Target, a Bet v I/major latex protein domain-containing protein from Phaseoleae: MVAFFPISHTSCLFHTLLSSWFIIMSLAGKISTEIRVHATAAKWFNLFATQLHDVQNLTDRVHGTKLHHGHDWHHNESIKHWTSTIDGKVTTYHESIESIDEANKKITYKVFGEEFDHKFKVLKVIFQAIHKDEGGSIIKWIIEYETTSEEVDPPFGFLEYVHNGSRDVDANLLKA

Starting binder, a 64-residue minibinder: SGWRLDESPDDPGSPTILIVPRDPNYDDDDADDDDDDPNYVRFKVEFDPSQREPMRRRILRYIQ

Co-folded model of the target and the binder:
């Protein structure tokens, strides 16, 4: 009599562990957008890697930005403060650089502070400028996030903000 | 609303949902020329496939 080992008991423990692990993963996600733009990938990357303070002059969606902490806009310990319209609301947030990948024209930002601390355990915003032989470039924004609860939506408003802000920036980069 | 979901009804296990402009010309499944259109907008939402229905509801709440 090899007893049926209590599948229901083992299954319950295994199911409970999977459900807990799965619930944690359901709070995390990834949303992204790609934008075909007219300025070159090099010009776009140079703006964000070396001239980030100029972005406030290139889109009306950004009302202002300033150094909150530090002396160099492009050092990973510097904290920038942004005031922008996001989801139709004047919103403030902090940003710092996590990493710069010059070879791939990619910058990873952390976004935090203010209302975002209540909504997100993780909010990483990744910029990448991708060269196109046909002219212009592709701007990719990726947001990797983890919400504080199931009641918090993924950061769709922030993604739309960077998407539409990028279209404004492209139009103004061509004029400069 | 100016947005709609772009998802196949035959792929309920897909780990992604696209959010696209509500434009009659975007109903063409075979026309991916829109990737080269500077006015084309597409948001990609990635998630665990078992969370598709909860995520679908969250997206619809946002875009309505």
């Amino acid at each position: 009599m090899v007893a049926f080992f209590p599948i229901s008991h083992t299954s319950c423990l295994f199911h409970t562990l999977l459900s807990s692990w799965f619930i944690i993963m359901s709070l995390a996600g990834k949303i992204s957008t790609e934008i075909r733009v007219h300025a070159t990938a090099a010009k776009w990357f140079n703006l964000f890697a070396t001239q980030l303070h100029d972005v406030q002059n290139l889109t009306d969606r950004v009302h202002g930005t300033k150094l909150h902490h530090g002396h160099d806009w492009h050092h990973n310990e510097s904290i920038k403060h942004w005031t922008s319209t996001i989801d139709g609301k004047v919103t403030t947030y902090h940003e710092s650089i996590e990493s710069i990948d010059e070879a791939n024209k990619k910058i990873t930002y952390k976004v935090f502070g203010e209302e975002f601390d209540h909504k997100f355990k993780v909010l990483k915003v990744i910029f990448q400028a991708i060269h196109k032989d046909e002219g212009g470039s592709i701007i990719k924004w990726i947001i990797e996030y983890e919400t504080t609860s199931e009641e918090v939506d993924p950061p769709f408003g922030f993604l739309e903000y960077v998407h539409n802000g990028s279209r404004d920036v492209d139009a103004n980069l061509l004029k400069a | 609303s100016g947005w709609r979901l772009d998802e196949s009804p035959d792929d309920p296990g897909s780990p992604t949902i696209l959010i696209v402009p509500r434009d009659p010309n975007y109903d063409d499944d075979d026309a991916d020329d829109d990737d080269d259109d500077p006015n084309y907008v597409r948001f990609k939402v990635e998630f665990d496939p078992s969370q598709r229905e909860p995520m679908r509801r969250r997206i619809l709440r946002y875009i309505q």

The site combines an exposed strand edge with a neighbouring helix. The binder's third strand pairs with target Lys30 and Ser32, while its Phe43 rests against target Thr33, Leu159, Glu160 and His163. Binder Val45, Ile59 and Tyr62 gather around target Phe156, and the binder's helix also reaches the target loop bearing Asp153 and Pro154.

All structures, and all verdicts on whether binding rises, falls or holds, come from computation rather than measurement. Each mutant is compared with the parent sequence, the best design up to that point. Residues belong to the binder unless assigned to the target.

## Mutant 1

Lys44→Asn + Val45→Leu ranks worse than the parent sequence. Asn44 still hydrogen-bonds to target Ser32, but the backbone pairing there disappears. Val45 touched both target Ile31 and Phe156, whereas Leu45 reaches only Ile31. Both new residues favor strands less than valine does, so poorer strand pairing may contribute.

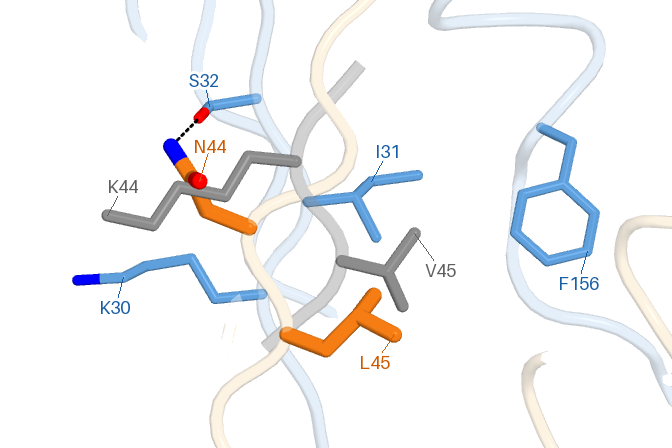
Lys44→Asn + Val45→Leu near target Ile31, Ser32 and Phe156, with old side chains gray, new ones orange and target residues blue. Each close-up shows one of several predicted models, with close polar atoms joined by dashes; the text counts only contacts that most of the models share.

## Mutant 2

Val41→Thr + Lys44→Gln ranks about level with the parent sequence. Threonine adds a hydroxyl to a valine-like shape, trading packing on target His163 for hydrogen bonds to that residue and the target Glu34 backbone. Gln44 preserves the strand pairing. Lost packing on target Phe156 and Pro154 may offset the gains, and neither replacement is kept.

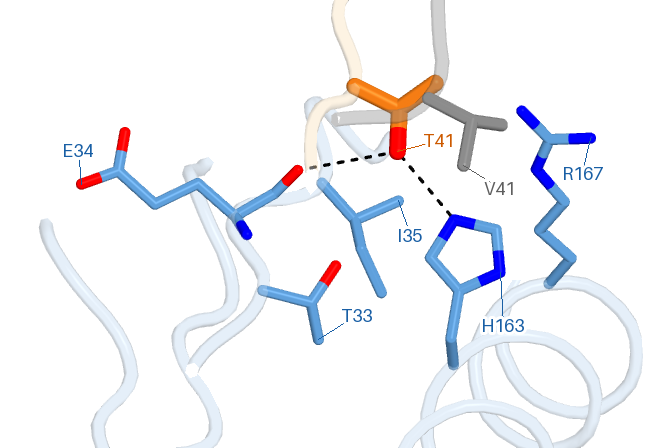
Val41→Thr beside target Glu34 and His163.

## Mutant 3

Pro54→Ala + Arg58→Val is predicted to bind better. Ala54 only grazes target Leu27, but Val58 packs against it while retaining arginine's contact with target Pro154. Met55 joins in on Leu27, and Gln51 hydrogen-bonds to the target Ser26 backbone. Nonpolar packing and the removal of a proline from the helix could both help. This becomes the parent sequence.

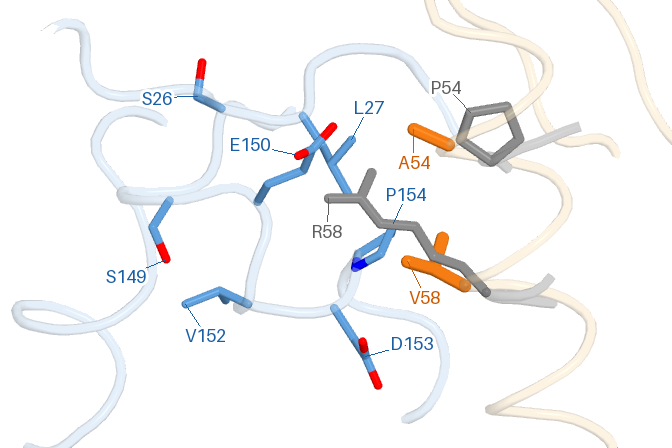
Pro54→Ala + Arg58→Val near target Leu27 and Pro154.

## Mutant 4

Phe43→Tyr + Glu46→Arg underperforms badly in silico. Tyr43 retains target Glu160 and His163 but loses Thr33 and Leu159. The binder shifts, with Arg46 pairing to target Ser32 instead of Lys30 and forming a salt bridge with target Glu34. That bridge apparently cannot make up for the lost packing, including that of Met55 and Val58 on target Leu27.

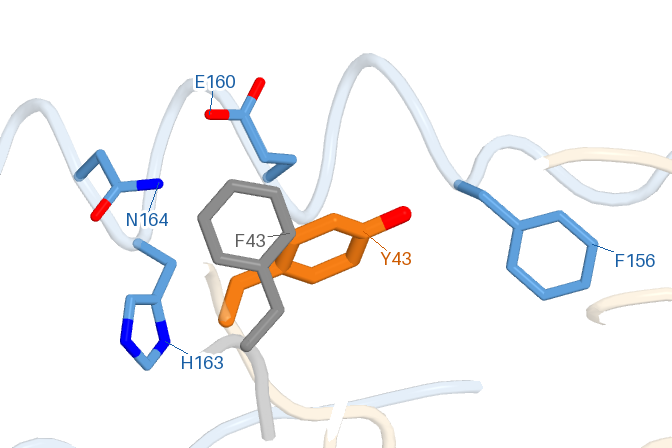
Phe43→Tyr near target Glu160 and His163, with the old binder overlaid on the new pose.

## Mutant 5

With Arg42→Lys + Gln51→Glu, the binder is far less likely to bind, by the model. Lys42 gains a backbone hydrogen bond to target Thr33, which arginine only brushed. Glu51 keeps the bond to the target Ser26 backbone but gives up target Ala28 and Leu27. The pose moves and Met55 and Val58 also leave Leu27, a plausible cost that cannot be pinned on either replacement.

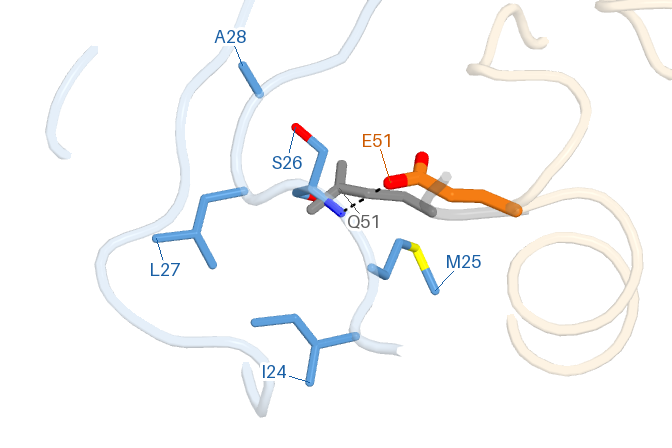
Gln51→Glu beside target Met25, Ser26, Leu27 and Ala28.

## Mutant 6

Arg42→Tyr + Glu46→Gln ranks far worse. No reliable bound arrangement emerges, so there are no new contacts to read. Arg42 was peripheral, while Glu46 paired with and packed on target Lys30. Removing a negative charge beside that lysine might matter, but the cause is unresolved.

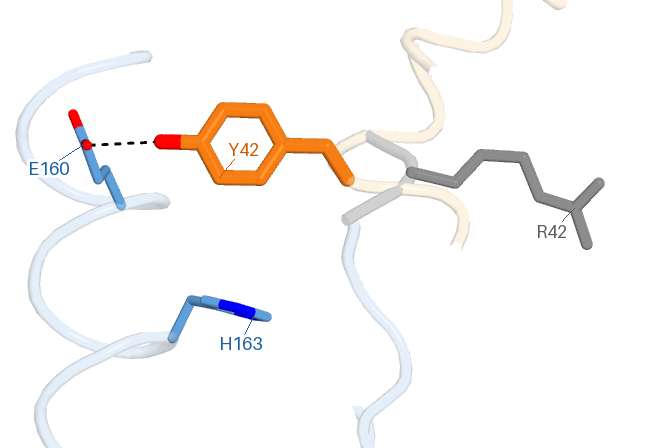
Arg42→Tyr with target Glu160 and His163.

## Mutant 7

Glu46→Pro + Ile59→Thr is predicted to bind much worse, and the complex cannot be placed with confidence. Proline lacks the backbone NH used in strand pairing, a likely problem opposite target Lys30. Threonine puts a smaller, polar side chain where Ile59 packed on target Phe156. Either could be damaging.

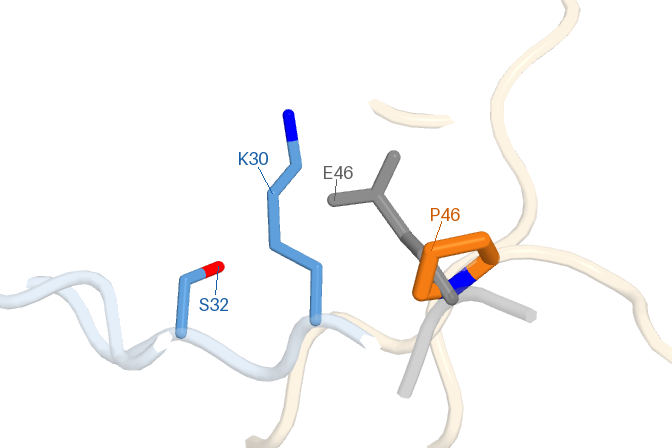
Glu46→Pro near target Lys30 and Ser32.

## Mutant 8

Lys44→Arg + Val58→Arg underperforms the parent sequence in silico. Arg44 maintains the backbone pairing with target Ser32. Arg58 still touches target Pro154 and adds a hydrogen bond to the target Val152 backbone, but both it and Met55 lose target Leu27. This suggests that a compact nonpolar residue suits position 58 better, although Arg44 may share responsibility.

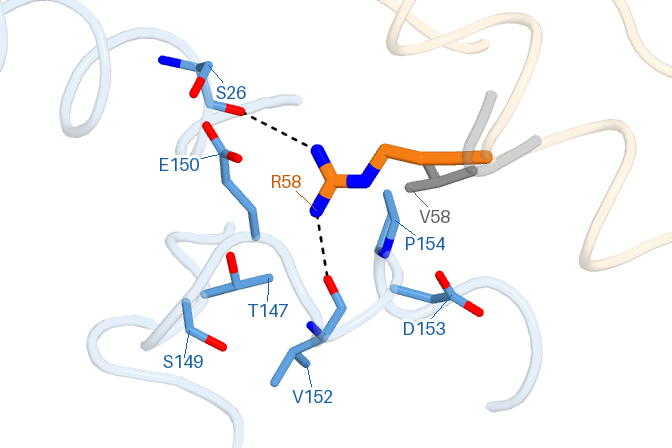
Val58→Arg beside target Val152, Asp153 and Pro154.

## Mutant 9

Lys44→Arg + Gln51→Asn ranks far below the parent sequence. Arg44 again preserves the pairing. Asparagine, one carbon shorter than glutamine, merely rests on target Ser26 and loses the hydrogen bonds to the target Ser26 and Ala28 backbones. Positions 51, 55 and 58 all lose target Leu27, so this end of the interface seems to loosen.

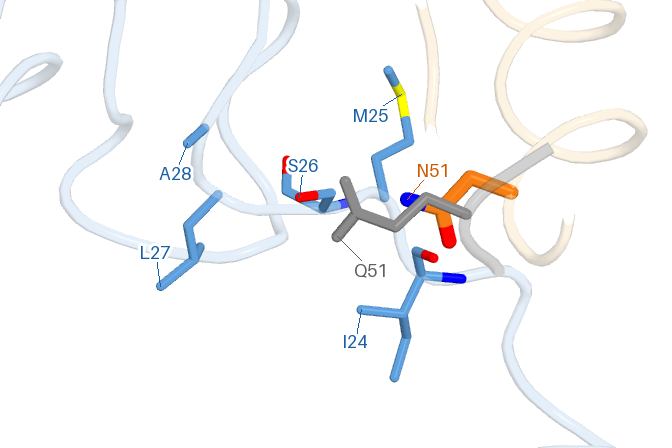
Gln51→Asn beside target Ser26, Leu27 and Ala28.

## Mutant 10

Phe43→Tyr + Arg61→Gln is much less likely to bind, by the model. Tyr43 keeps phenylalanine's packing partners this time, but neutral Gln61 cannot sustain the salt bridge to target Asp153. The binder shifts, and Met55 and Val58 come off target Leu27. The missing bridge is a reasonable suspect, though tyrosine is not cleared.

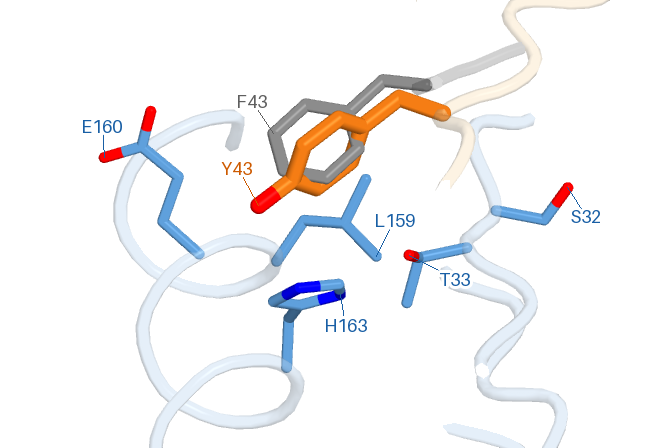
Phe43→Tyr among target Thr33, Leu159, Glu160 and His163.

## Mutant 11

Ile19→Leu + Gln51→Glu outperforms the parent sequence in silico. Leu19, in the second strand, packs on target Phe156 as isoleucine did, while Glu51 abandons glutamine's contacts with target Ser26, Leu27 and Ala28. The binder settles differently, losing its backbone pairings from position 44 to target Ser32 and from 46 to target Lys30. In exchange, Trp3 meets target His163, Pro38 packs on target Val37, and Asp36 forms a salt bridge with target Lys132.

Glu51 also appeared in mutant 5, so its effect may depend on context, and the gain plausibly comes from the new pose as a whole. Both replacements enter the parent sequence.

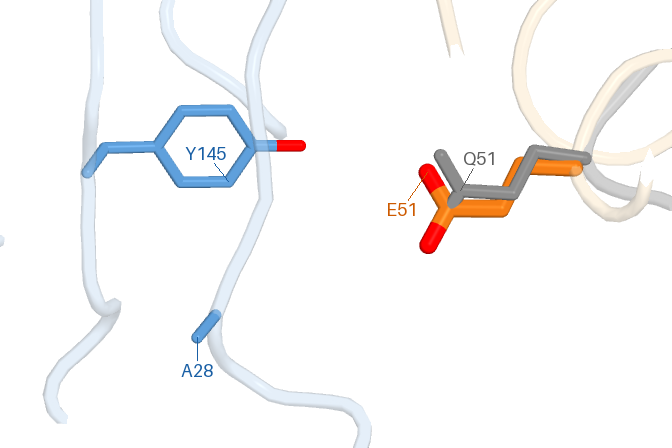
Gln51→Glu with target Ala28 and Tyr145, the old binder overlaid on the new pose.

## Mutant 12

Ser8→Asp + Asp27→Pro is predicted to bind far worse. Neither loop position holds onto the target before or after, yet Trp3 loses target His163, Asn39 loses target His38, and Phe43 loses target Phe156. An indirect effect on loop shape is possible, but local contacts offer no explanation.

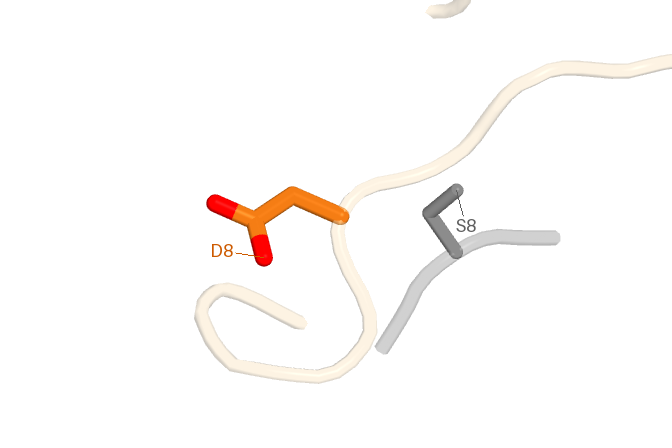
Ser8→Asp, with the old binder overlaid on the new pose and no target residue close enough to show.

## Mutant 13

Pro9→Lys + Ser50→Ala ranks better. Both positions remain without lasting target contacts, and Val45 even loses its packing on target Phe156, so the interface does not explain the gain. Alanine favors helices more than serine does and may steady the binder at position 50. The pair is carried forward.

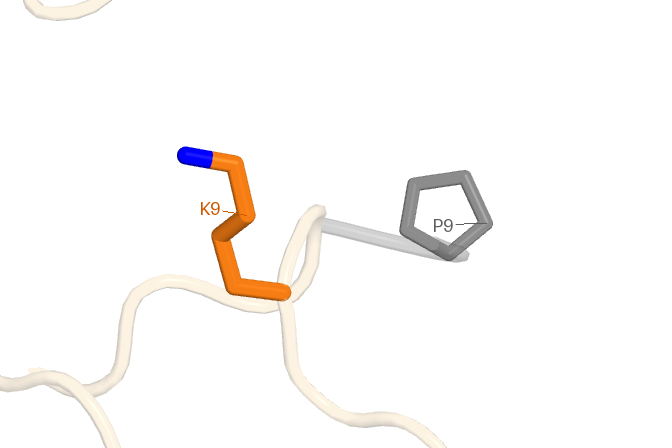
Pro9→Lys, with the old binder overlaid on the new pose and no target residue nearby.

## Mutant 14

Ile59→Val + Tyr62→Pro falls far behind in silico, yielding no dependable pose. Ile59 packed on target Phe156, and Tyr62 lay against target Asp87, Asp153, Phe156 and Gly157, with a hydrogen bond to Asp153. Valine shortens one side chain, while proline removes the aromatic ring and probably distorts the helix end.

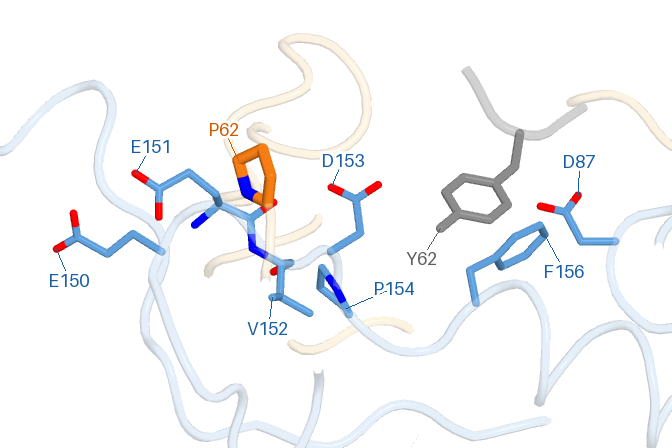
Tyr62→Pro near target Asp87, Asp153 and Phe156, with the mutant overlaid on the earlier pose.

## Mutant 15

Pro38→Asp + Ala54→Leu is less likely to bind, by the model. Pro38 packed along target Arg36, Val37 and His38, but aspartate finds no stable partner. Leu54 likewise finds none, where alanine skimmed target Met25. The pose shifts and neighbouring Asp36, Asn39 and Val41 lose contacts, suggesting that proline's rigid ring helps position this loop.

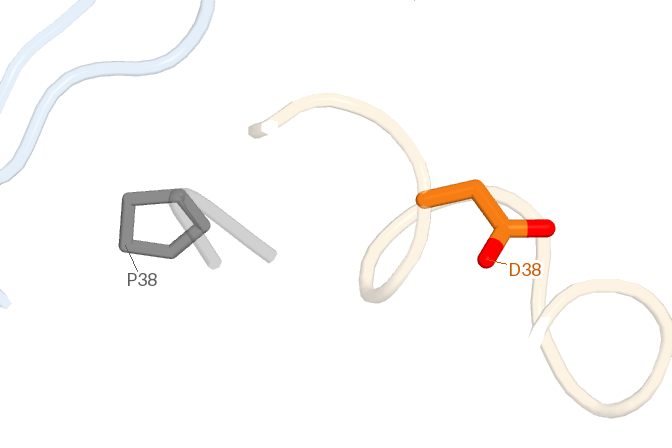
Pro38→Asp, with the old binder overlaid on the new pose and no target residue within view.

## Mutant 16

Leu19→Arg + Arg42→Tyr ranks much worse. Charged Arg19 loses leucine's packing on target Phe156, and Tyr42 gives up a backbone hydrogen bond to target His163. In the shifted pose, Trp3 moves from target Glu160 and His163 to Phe156, and Arg22 approaches the like-charged target Arg167. Charge probably suits position 19 poorly, though Tyr42 also featured in the steep drop of mutant 6.

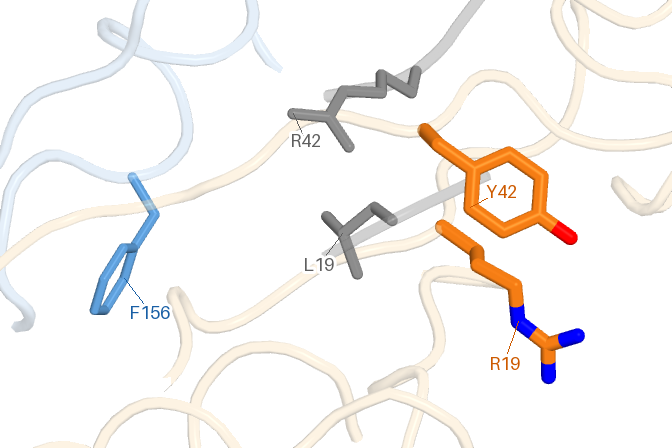
Leu19→Arg + Arg42→Tyr with target Phe156.

## Mutant 17

Asp6→Lys + Ser14→Ala is predicted to bind worse. These loop positions have no lasting target partners in either design. Elsewhere, Trp3 loses packing on target Glu160 and Tyr62 on target Asp153, while Val45 regains target Phe156 and Tyr62 bonds to target Asp87. This mixed exchange gives no clear reason for the decline.

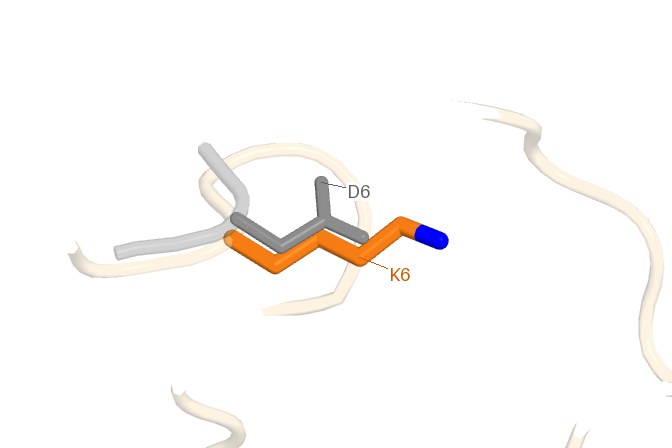
Asp6→Lys, with no target residue near enough to draw.

## Mutant 18

Val45→Thr + Arg61→Tyr underperforms by a wide margin in silico. Thr45 packs on target Ile31 and Phe156, more contact than valine made, but Tyr61 loses the salt bridge to target Asp153. The binder moves, costing Trp3, Leu19 and Pro38 packing contacts. As in mutant 10, losing Arg61 accompanies a shifted pose, which suggests an anchoring role.

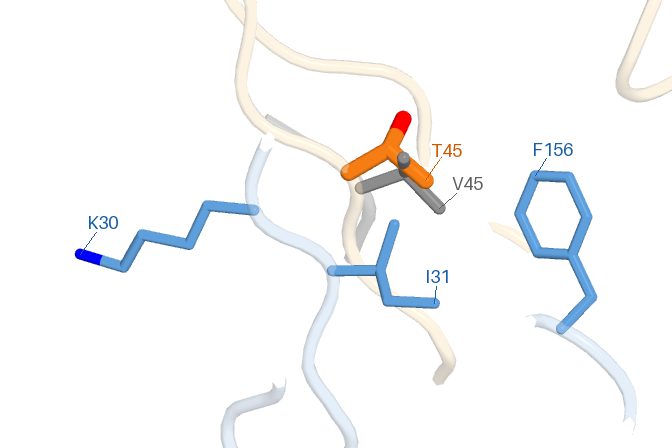
Val45→Thr near target Ile31 and Phe156, with the old binder overlaid on the new pose.

## The resulting design

The best design is mutant 13, carrying Pro9→Lys + Ile19→Leu + Ser50→Ala + Gln51→Glu + Pro54→Ala + Arg58→Val. It ranks far better than the start, and its interface is predicted with confidence.

Final sequence: SGWRLDESKDDPGSPTILLVPRDPNYDDDDADDDDDDPNYVRFKVEFDPAEREAMRRVILRYIQ

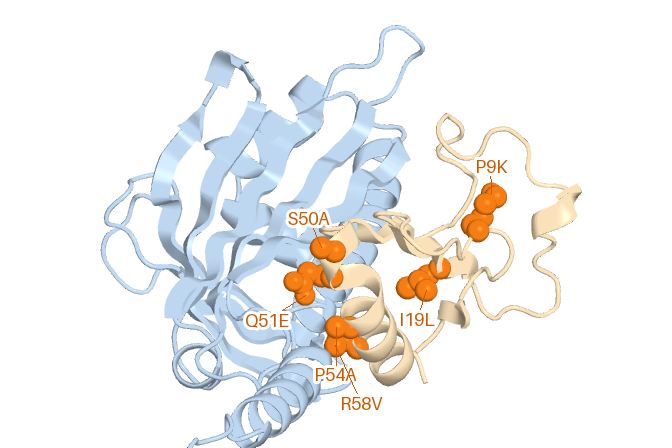
The final complex, with the target pale blue, the binder pale orange and side chains that differ from the start as orange spheres.

The predictions favor a nonpolar cluster around target Phe156, built from Leu19, Phe43, Ile59, Tyr62 and Ile63. Aromatic Trp3 and Phe43 cover target Glu160 and His163, while Met55 and compact Val58 pack on target Pro154. Around this core, they favor positive Arg61 opposite target Asp153, negative Asp36 near target Arg36 and Lys132, and Pro38 against target Val37 and its neighbours. The third strand needs backbone groups free to hydrogen-bond, finally from Lys44 to target Thr33 and Glu46 to target Ser32. The exact pairing can change, and the earlier packing on target Leu27 proves dispensable in the final pose.

Since replacements came in pairs, the cautions are inferences. The predictions argue against proline at 46 or 62, arginine at 19 or 58, tyrosine at 42 or 43, shrinking Ile59, and removing the charge at 61. Even loop replacements away from the target can alter predicted binding, and an added hydrogen bond or salt bridge is no assurance of improvement when packing is lost elsewhere.